Client: The target is a YbaB/EbfC family nucleoid-associated protein from Microbacterium: MSGPGDSSGVPQPTRERLALREAQYAAARARGEEILAAQRAMDAARGTASSYLGEVTATVSARGLLTDLQITPRGAALGPRVLGRLVSTTIREALLDLEGNLIAAVDETGHSEASAALVAEVTGGLRGPLAALDDTDAARQQ

The starting nanobody is: QVQLVESGGGLVQAGGSLRLSCAASGSTVKNNAMGWYRQAPGKQRELVAAIIGEDIVVYADSVKGRFTLSRDNAKNTVYLQMNSLKPEDTAVYYCNVRRGGDYWGQGTQVTVSS

Consultant: All structures and binding effects here are predicted by computation, not measured in a laboratory.

Client: Numbering each chain sequentially, what does Ala33→Pro in the binder's CDR1 do?

Consultant: It ranks better than the start and becomes the reference, the design that further mutations build on. Proline keeps alanine's contact with target Tyr52 and also reaches target Thr89, while binder Ile52 gains contact with target Arg85. The ring probably fills more space and may stiffen the loop.

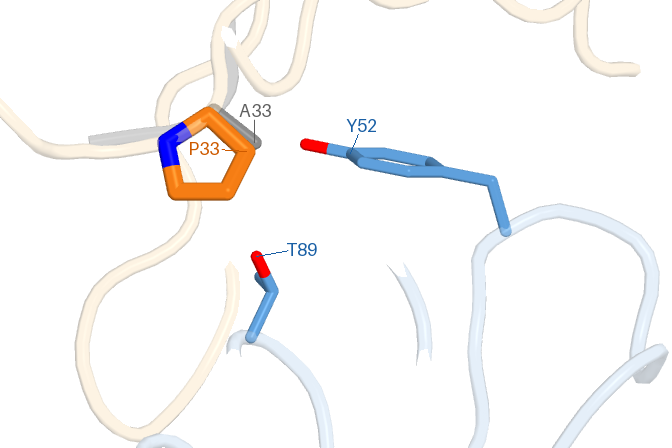
Ala33→Pro beside target Tyr52 and Thr89, with the old side chain gray, the new one orange and target residues blue. Here and below, any dashes link polar atoms that lie close in one sampled model; the description keeps to bonds found in a majority of the models.

Client: What about Ile52→Val/Arg99→Trp, in CDR2 and CDR3?

Consultant: Predicted affinity falls, so neither is kept. The shorter valine still meets target Tyr52 and Leu86 but loses Arg85. Tryptophan removes a positive charge near target Arg92, yet only grazes the surface. Reduced packing may explain the drop, though either mutation could be responsible.

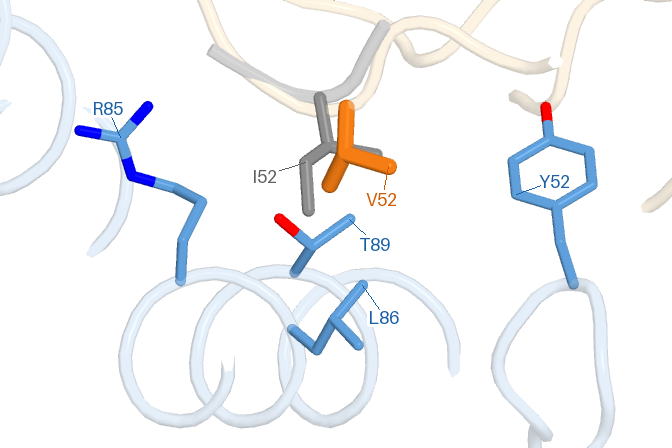
Ile52→Val among target Tyr52, Arg85, Leu86 and Thr89.

Client: And Val58→Ala in CDR2?

Consultant: It scores level with the reference, which stays. Alanine rests against target Leu53 as valine does, suggesting that valine's extra methyl groups add little. Binder Ile52 and Glu54 lose their respective contacts with target Arg85 and Gln141 at no evident cost.

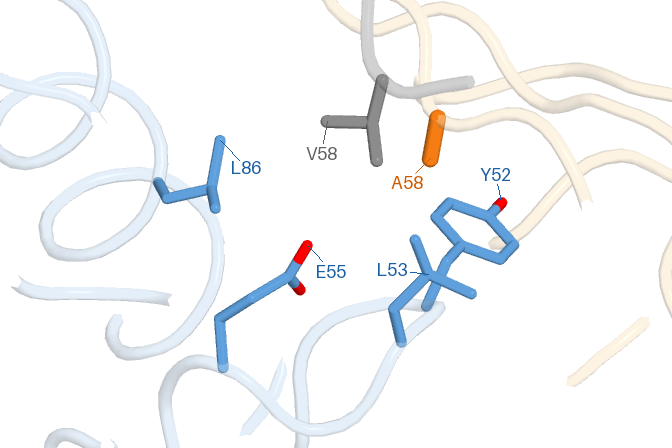
Val58→Ala with target Tyr52, Leu53, Glu55 and Leu86.

Client: How does Asn31→Arg in CDR1 fare?

Consultant: The ranking hardly moves, so Asn31 remains. Asparagine brushes target Asp134 and Gln141, and arginine brushes Asp134 and Ala138. No salt bridge appears: having an opposite charge nearby does not ensure that the two pair up.

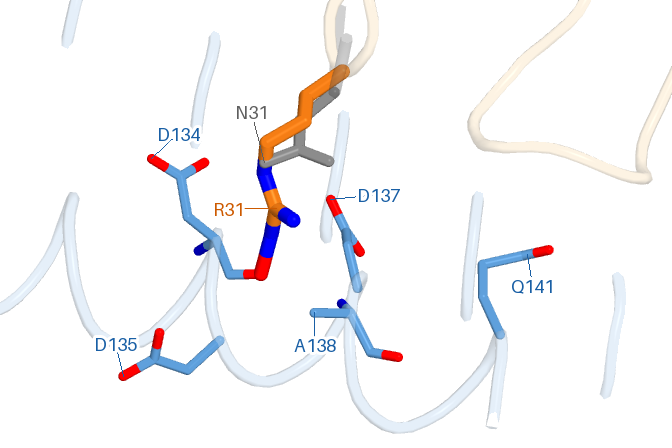
Asn31→Arg near target Asp134, Ala138 and Gln141.

Client: What happens with Glu54→Asp/Val58→Arg, both in CDR2?

Consultant: This design scores above the reference and replaces it, so both mutations join Pro33. Arg58 keeps the contact with target Leu53, extends to Leu78 and forms a salt bridge with Glu55, despite lying near the target's positive Arg74. The shorter Asp54 loses most of glutamate's contact with target Gln141. Arginine, with its nonpolar stem and charged tip, looks the likelier contributor, but neither mutation is tested alone.

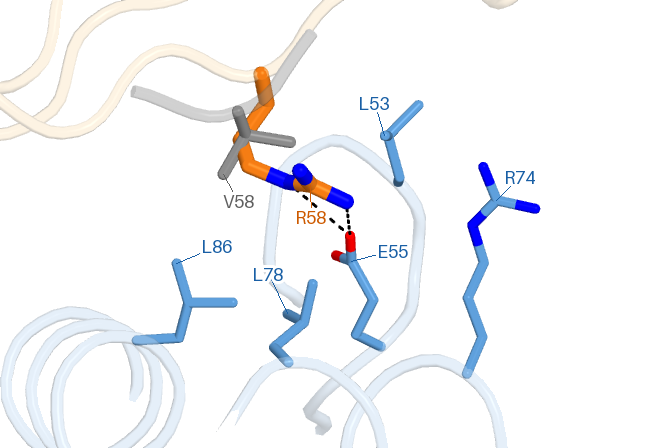
Val58→Arg with target Leu53, Glu55, Arg74 and Leu78.

Client: What does Gly101→Leu do in CDR3?

Consultant: Predicted affinity is essentially unchanged, and glycine stays. It only skims target Glu93, and leucine finds no lasting partner, so the added hydrophobic surface seems to go unused. Elsewhere, binder Arg98 gains contact with target Glu93, while binder Asn32 loses a hydrogen bond to target Arg92.

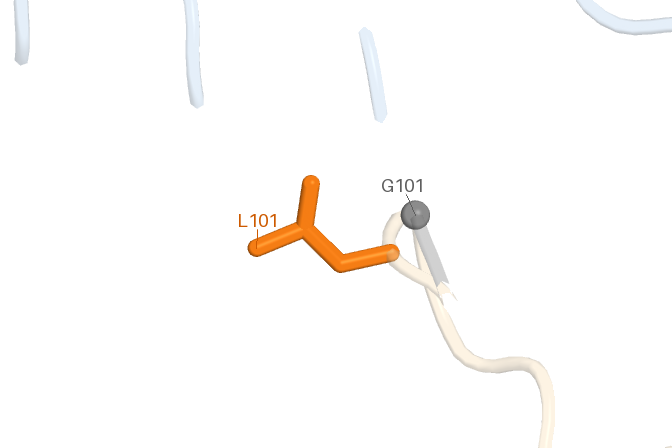
Gly101→Leu, with no target residue close enough to be drawn.

Client: And next door, Gly100→Val?

Consultant: By the model, it is less likely to bind, and it is dropped. The glycine backbone hydrogen-bonds to target Glu93, whereas valine loses that bond and merely grazes target Leu96. Binder Asn96 also loses its hydrogen bond to target Tyr52, and a new salt bridge from binder Arg98 to target Glu93 does not compensate. The loop may need a backbone shape that branched valine adopts poorly.

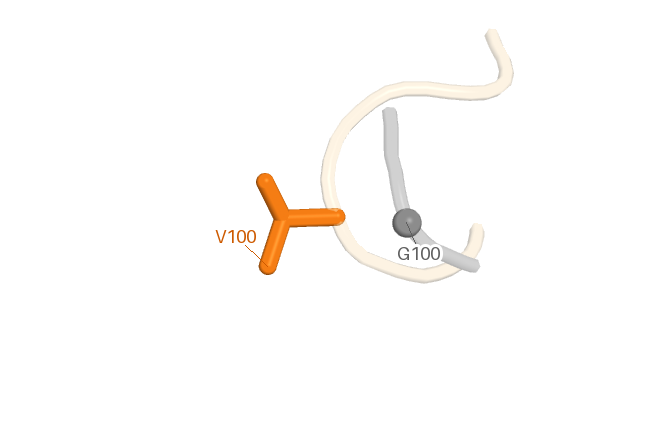
Gly100→Val, with the old binder overlaid on the new pose and no target residue close enough to be drawn.

Client: How about Ile56→Thr/Arg99→Ser, in CDR2 and CDR3?

Consultant: The pair ranks worse and is set aside. Ile56 lies against target Val82 and Arg85, and the smaller, more polar threonine keeps only Arg85. Serine gives up most of Arg99's contact with target Leu96. Both sites lose packing, so this design alone cannot say which matters.

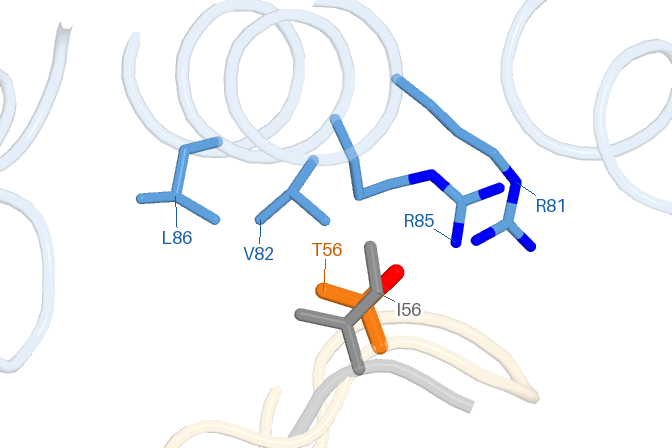
Ile56→Thr beside target Arg81, Val82, Arg85 and Leu86.

Client: What comes of Asn32→Tyr/Ile56→Asp, in CDR1 and CDR2?

Consultant: It scores far below the reference. Beforehand, Asn32 hydrogen-bonds to target Arg92 and Ile56 covers target Val82 and Arg85. Afterward the binder cannot be placed reliably, so its contacts are unknown. A carboxylate against nonpolar Val82 could be costly even with arginines nearby, but the bulky tyrosine may also contribute.

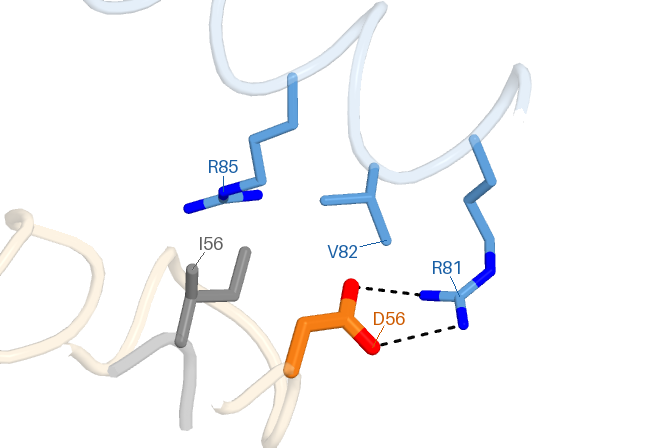
Ile56→Asp with target Arg81, Val82 and Arg85.

Client: And Arg99→Ser by itself?

Consultant: It ranks about even, and the reference keeps arginine. Serine makes only glancing contact with target Glu93 and Leu96, so arginine's packing against Leu96 appears dispensable. That points to Ile56→Thr as the likely cause of the drop when those two mutations are combined.

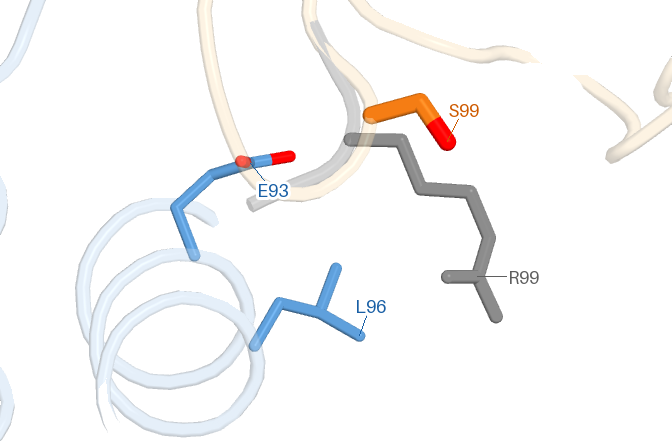
Arg99→Ser near target Glu93 and Leu96.

Client: What about Pro33→Arg/Arg98→Phe, in CDR1 and CDR3?

Consultant: Predicted affinity falls sharply, and neither is kept. In the reference, both residues lean on target Tyr52, with Pro33 also meeting target Thr89 and Arg98 hydrogen-bonding to the backbone of target Ser50. The new design has no dependable bound structure. Arginine might crowd proline's site, and phenylalanine's side chain cannot supply that hydrogen bond, but their effects are not separable here.

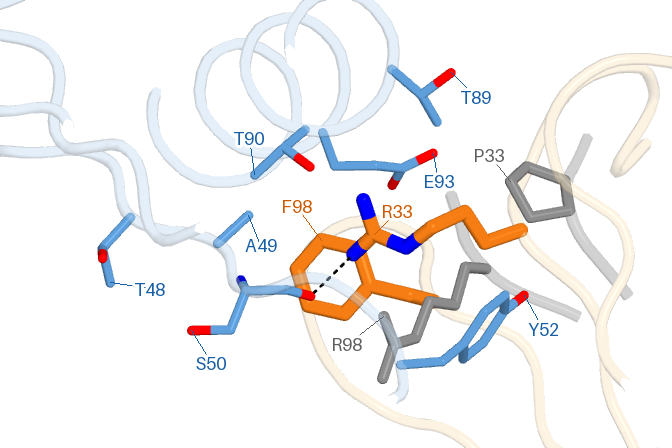
Pro33→Arg/Arg98→Phe with target Ser50, Tyr52, Thr89 and Glu93.

Client: How does Arg98→Ile do alone?

Consultant: It ranks far worse, so Arg98 stays. The model finds no convincing way to seat this binder, showing that a change at this position alone can do great harm. Isoleucine, like phenylalanine, is wholly nonpolar. The site probably needs arginine's combination of reach along target Tyr52 and a hydrogen-bond donor for the target's Ser50 backbone.

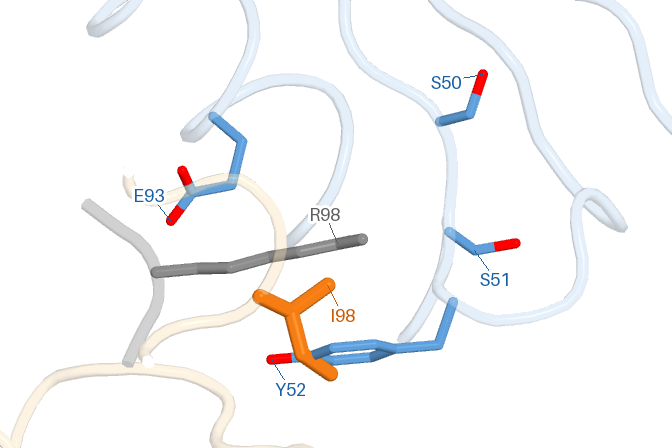
Arg98→Ile overlaid on the reference pose, with target Ser50, Ser51, Tyr52 and Glu93.

Client: Back in CDR2, what does Ile52→Tyr do?

Consultant: Predicted affinity rises, making this the reference. Isoleucine contacts target Tyr52 and Thr89. The binder's new tyrosine keeps both, adds target Arg85 and Leu86, and hydrogen-bonds to the backbone of target Tyr52. A broad ring with a polar tip seems well suited to this space between the target's loop and helix.

Neighbours adjust too. The backbone of binder Pro33 gains a hydrogen bond to target Tyr52, while binder Asp54 meets target Arg140 and takes over from binder Asp55 in a salt bridge with target Arg85.

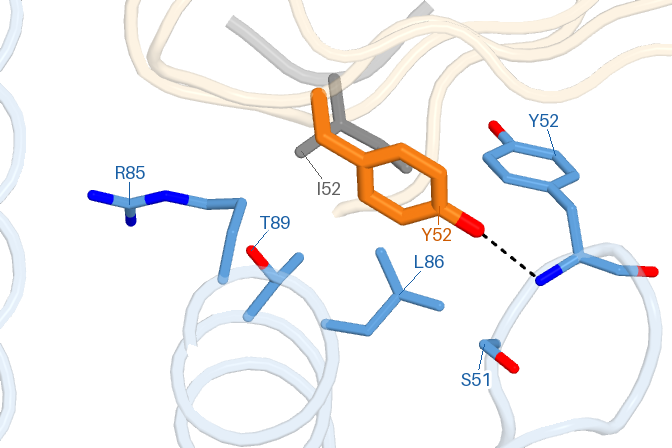
Binder Ile52→Tyr among target Ser51, Tyr52, Arg85, Leu86 and Thr89.

Client: And Ala50→Phe, also in CDR2?

Consultant: That scores below the new reference and is not kept. Phenylalanine adds target Leu53 to alanine's contact with target Tyr52, and some contacts form elsewhere. However, binder Tyr52 loses target Arg85, and binder Asp54 loses target Arg85 and Arg140. The larger ring may nudge CDR2 out of a better arrangement.

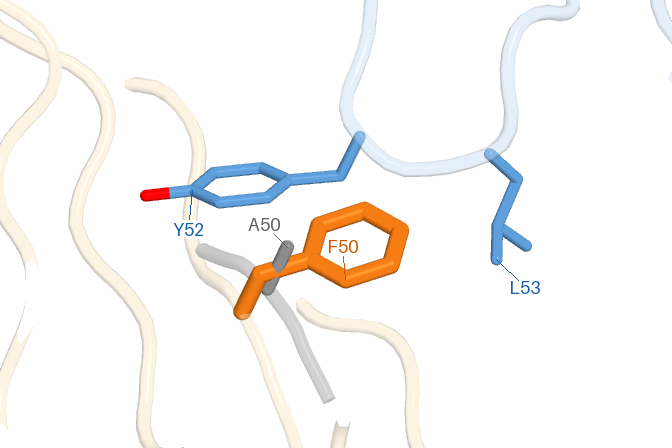
Ala50→Phe beside target Tyr52 and Leu53.

Client: What about Gly53→Ala in the same loop?

Consultant: By the model, it is about as likely to bind, so Gly53 remains. Glycine lightly touches target Arg85 and Gln141, while alanine settles against both and against Asp137. The contacts do not explain why this extra packing brings no gain.

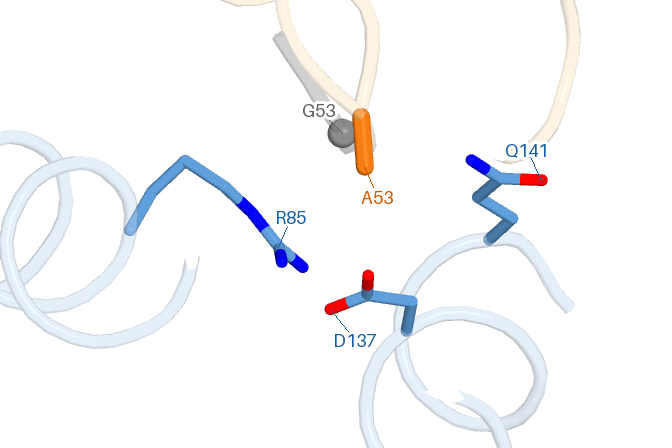
Gly53→Ala with target Arg85, Asp137 and Gln141.

Client: How does Arg58→Lys/Gly100→Arg, in CDR2 and CDR3, compare?

Consultant: It ranks far below the reference and is discarded. Its placement is too uncertain to read contacts from. Lysine keeps the charge but may not reproduce Arg58's fit against target Leu53, Glu55 and Leu78. Replacing Gly100 may disturb the backbone bond to target Glu93, as valine does. Either or both could account for the loss.

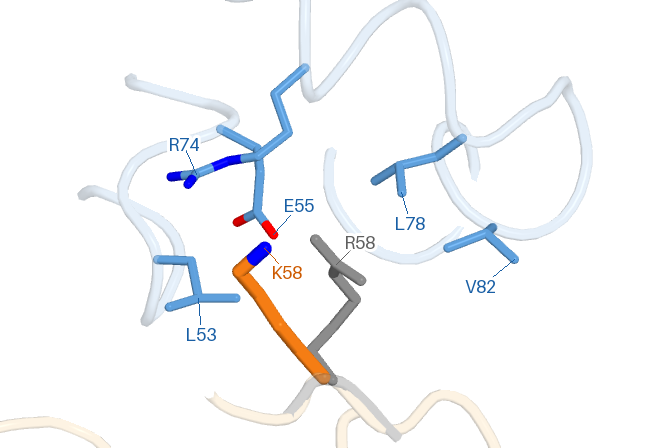
Arg58→Lys overlaid on the reference pose, with target Leu53, Glu55, Arg74 and Leu78.

Client: What happens with Lys30→Ala/Asp54→Gly, in CDR1 and CDR2?

Consultant: Predicted affinity holds about steady, and the reference stands. Lys30's backbone hydrogen bond to target Gln141 disappears, as do Asp54's salt bridge with target Arg85 and its contact with Arg140. Binder Gly53 gains a backbone hydrogen bond to target Arg85. That may compensate, or the lost interactions may simply be worth little.

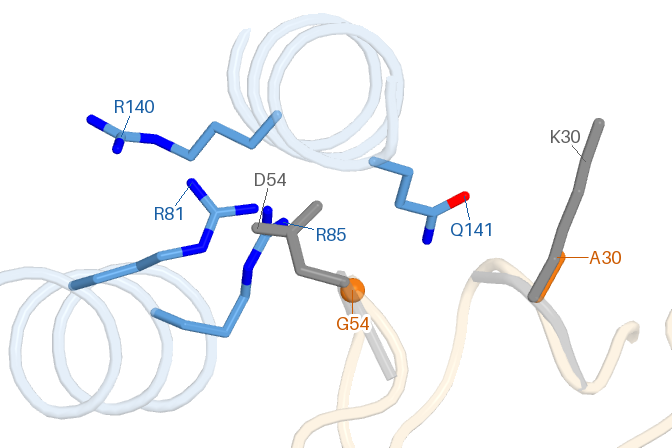
Lys30→Ala/Asp54→Gly near target Arg81, Arg85, Arg140 and Gln141.

Client: And Ile56→Lys in CDR2?

Consultant: The model makes it much less likely to bind, so isoleucine stays. Ile56 nestles against target Arg81, Val82 and Arg85, whereas lysine yields no trustworthy complex. Repulsion from the arginines is plausible. But the designs carrying threonine or aspartate here also fall, albeit with second mutations, so the shared problem may be loss of hydrophobic packing.

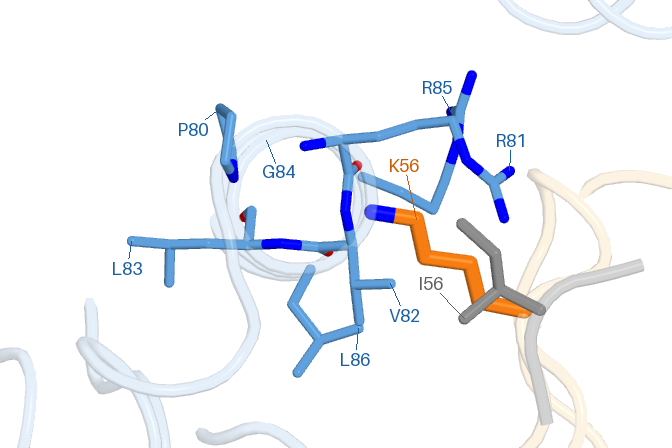
Ile56→Lys overlaid on the reference pose, with target Arg81, Val82, Arg85 and Leu86.

Client: Which design is best overall?

Consultant: The one carrying Ala33→Pro/Ile52→Tyr/Glu54→Asp/Val58→Arg. It ranks far better than the start, and its interface is predicted with moderate confidence. Its sequence is: QVQLVESGGGLVQAGGSLRLSCAASGSTVKNNPMGWYRQAPGKQRELVAAIYGDDIVRYADSVKGRFTLSRDNAKNTVYLQMNSLKPEDTAVYYCNVRRGGDYWGQGTQVTVSS

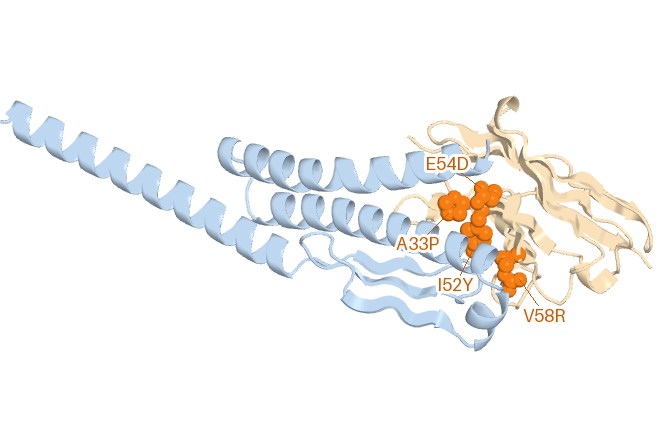
The final complex, with the target pale blue, the binder pale orange and side chains that differ from the start as orange spheres.

Client: So what does this target want from a binder?

Consultant: The predictions favor enclosing the target's Tyr52 and Leu53 loop while covering the adjacent helix from Arg81 to Glu93. On the binder, compact Pro33 and small Ala50 surround target Tyr52, together with framework Tyr37 and Leu47 and a hydrogen bond from Asn96. The binder's own Tyr52 spans loop and helix, and hydrophobic Ile56 covers target Val82.

They also favor arginines that both pack and make a polar link: binder Arg98 to the backbone of target Ser50 and, probably, binder Arg58 to target Glu55. Glycine is preferred at binder position 100, where the backbone bonds to target Glu93.

The changes to avoid in the binder are charge or, probably, polarity at 56, a nonpolar replacement at 98, and added bulk at 50 or 100. Positions 30, 31, 53, 54, 99 and 101 each tolerate a substitution with little predicted effect, so a contact gained or lost there need not change the ranking.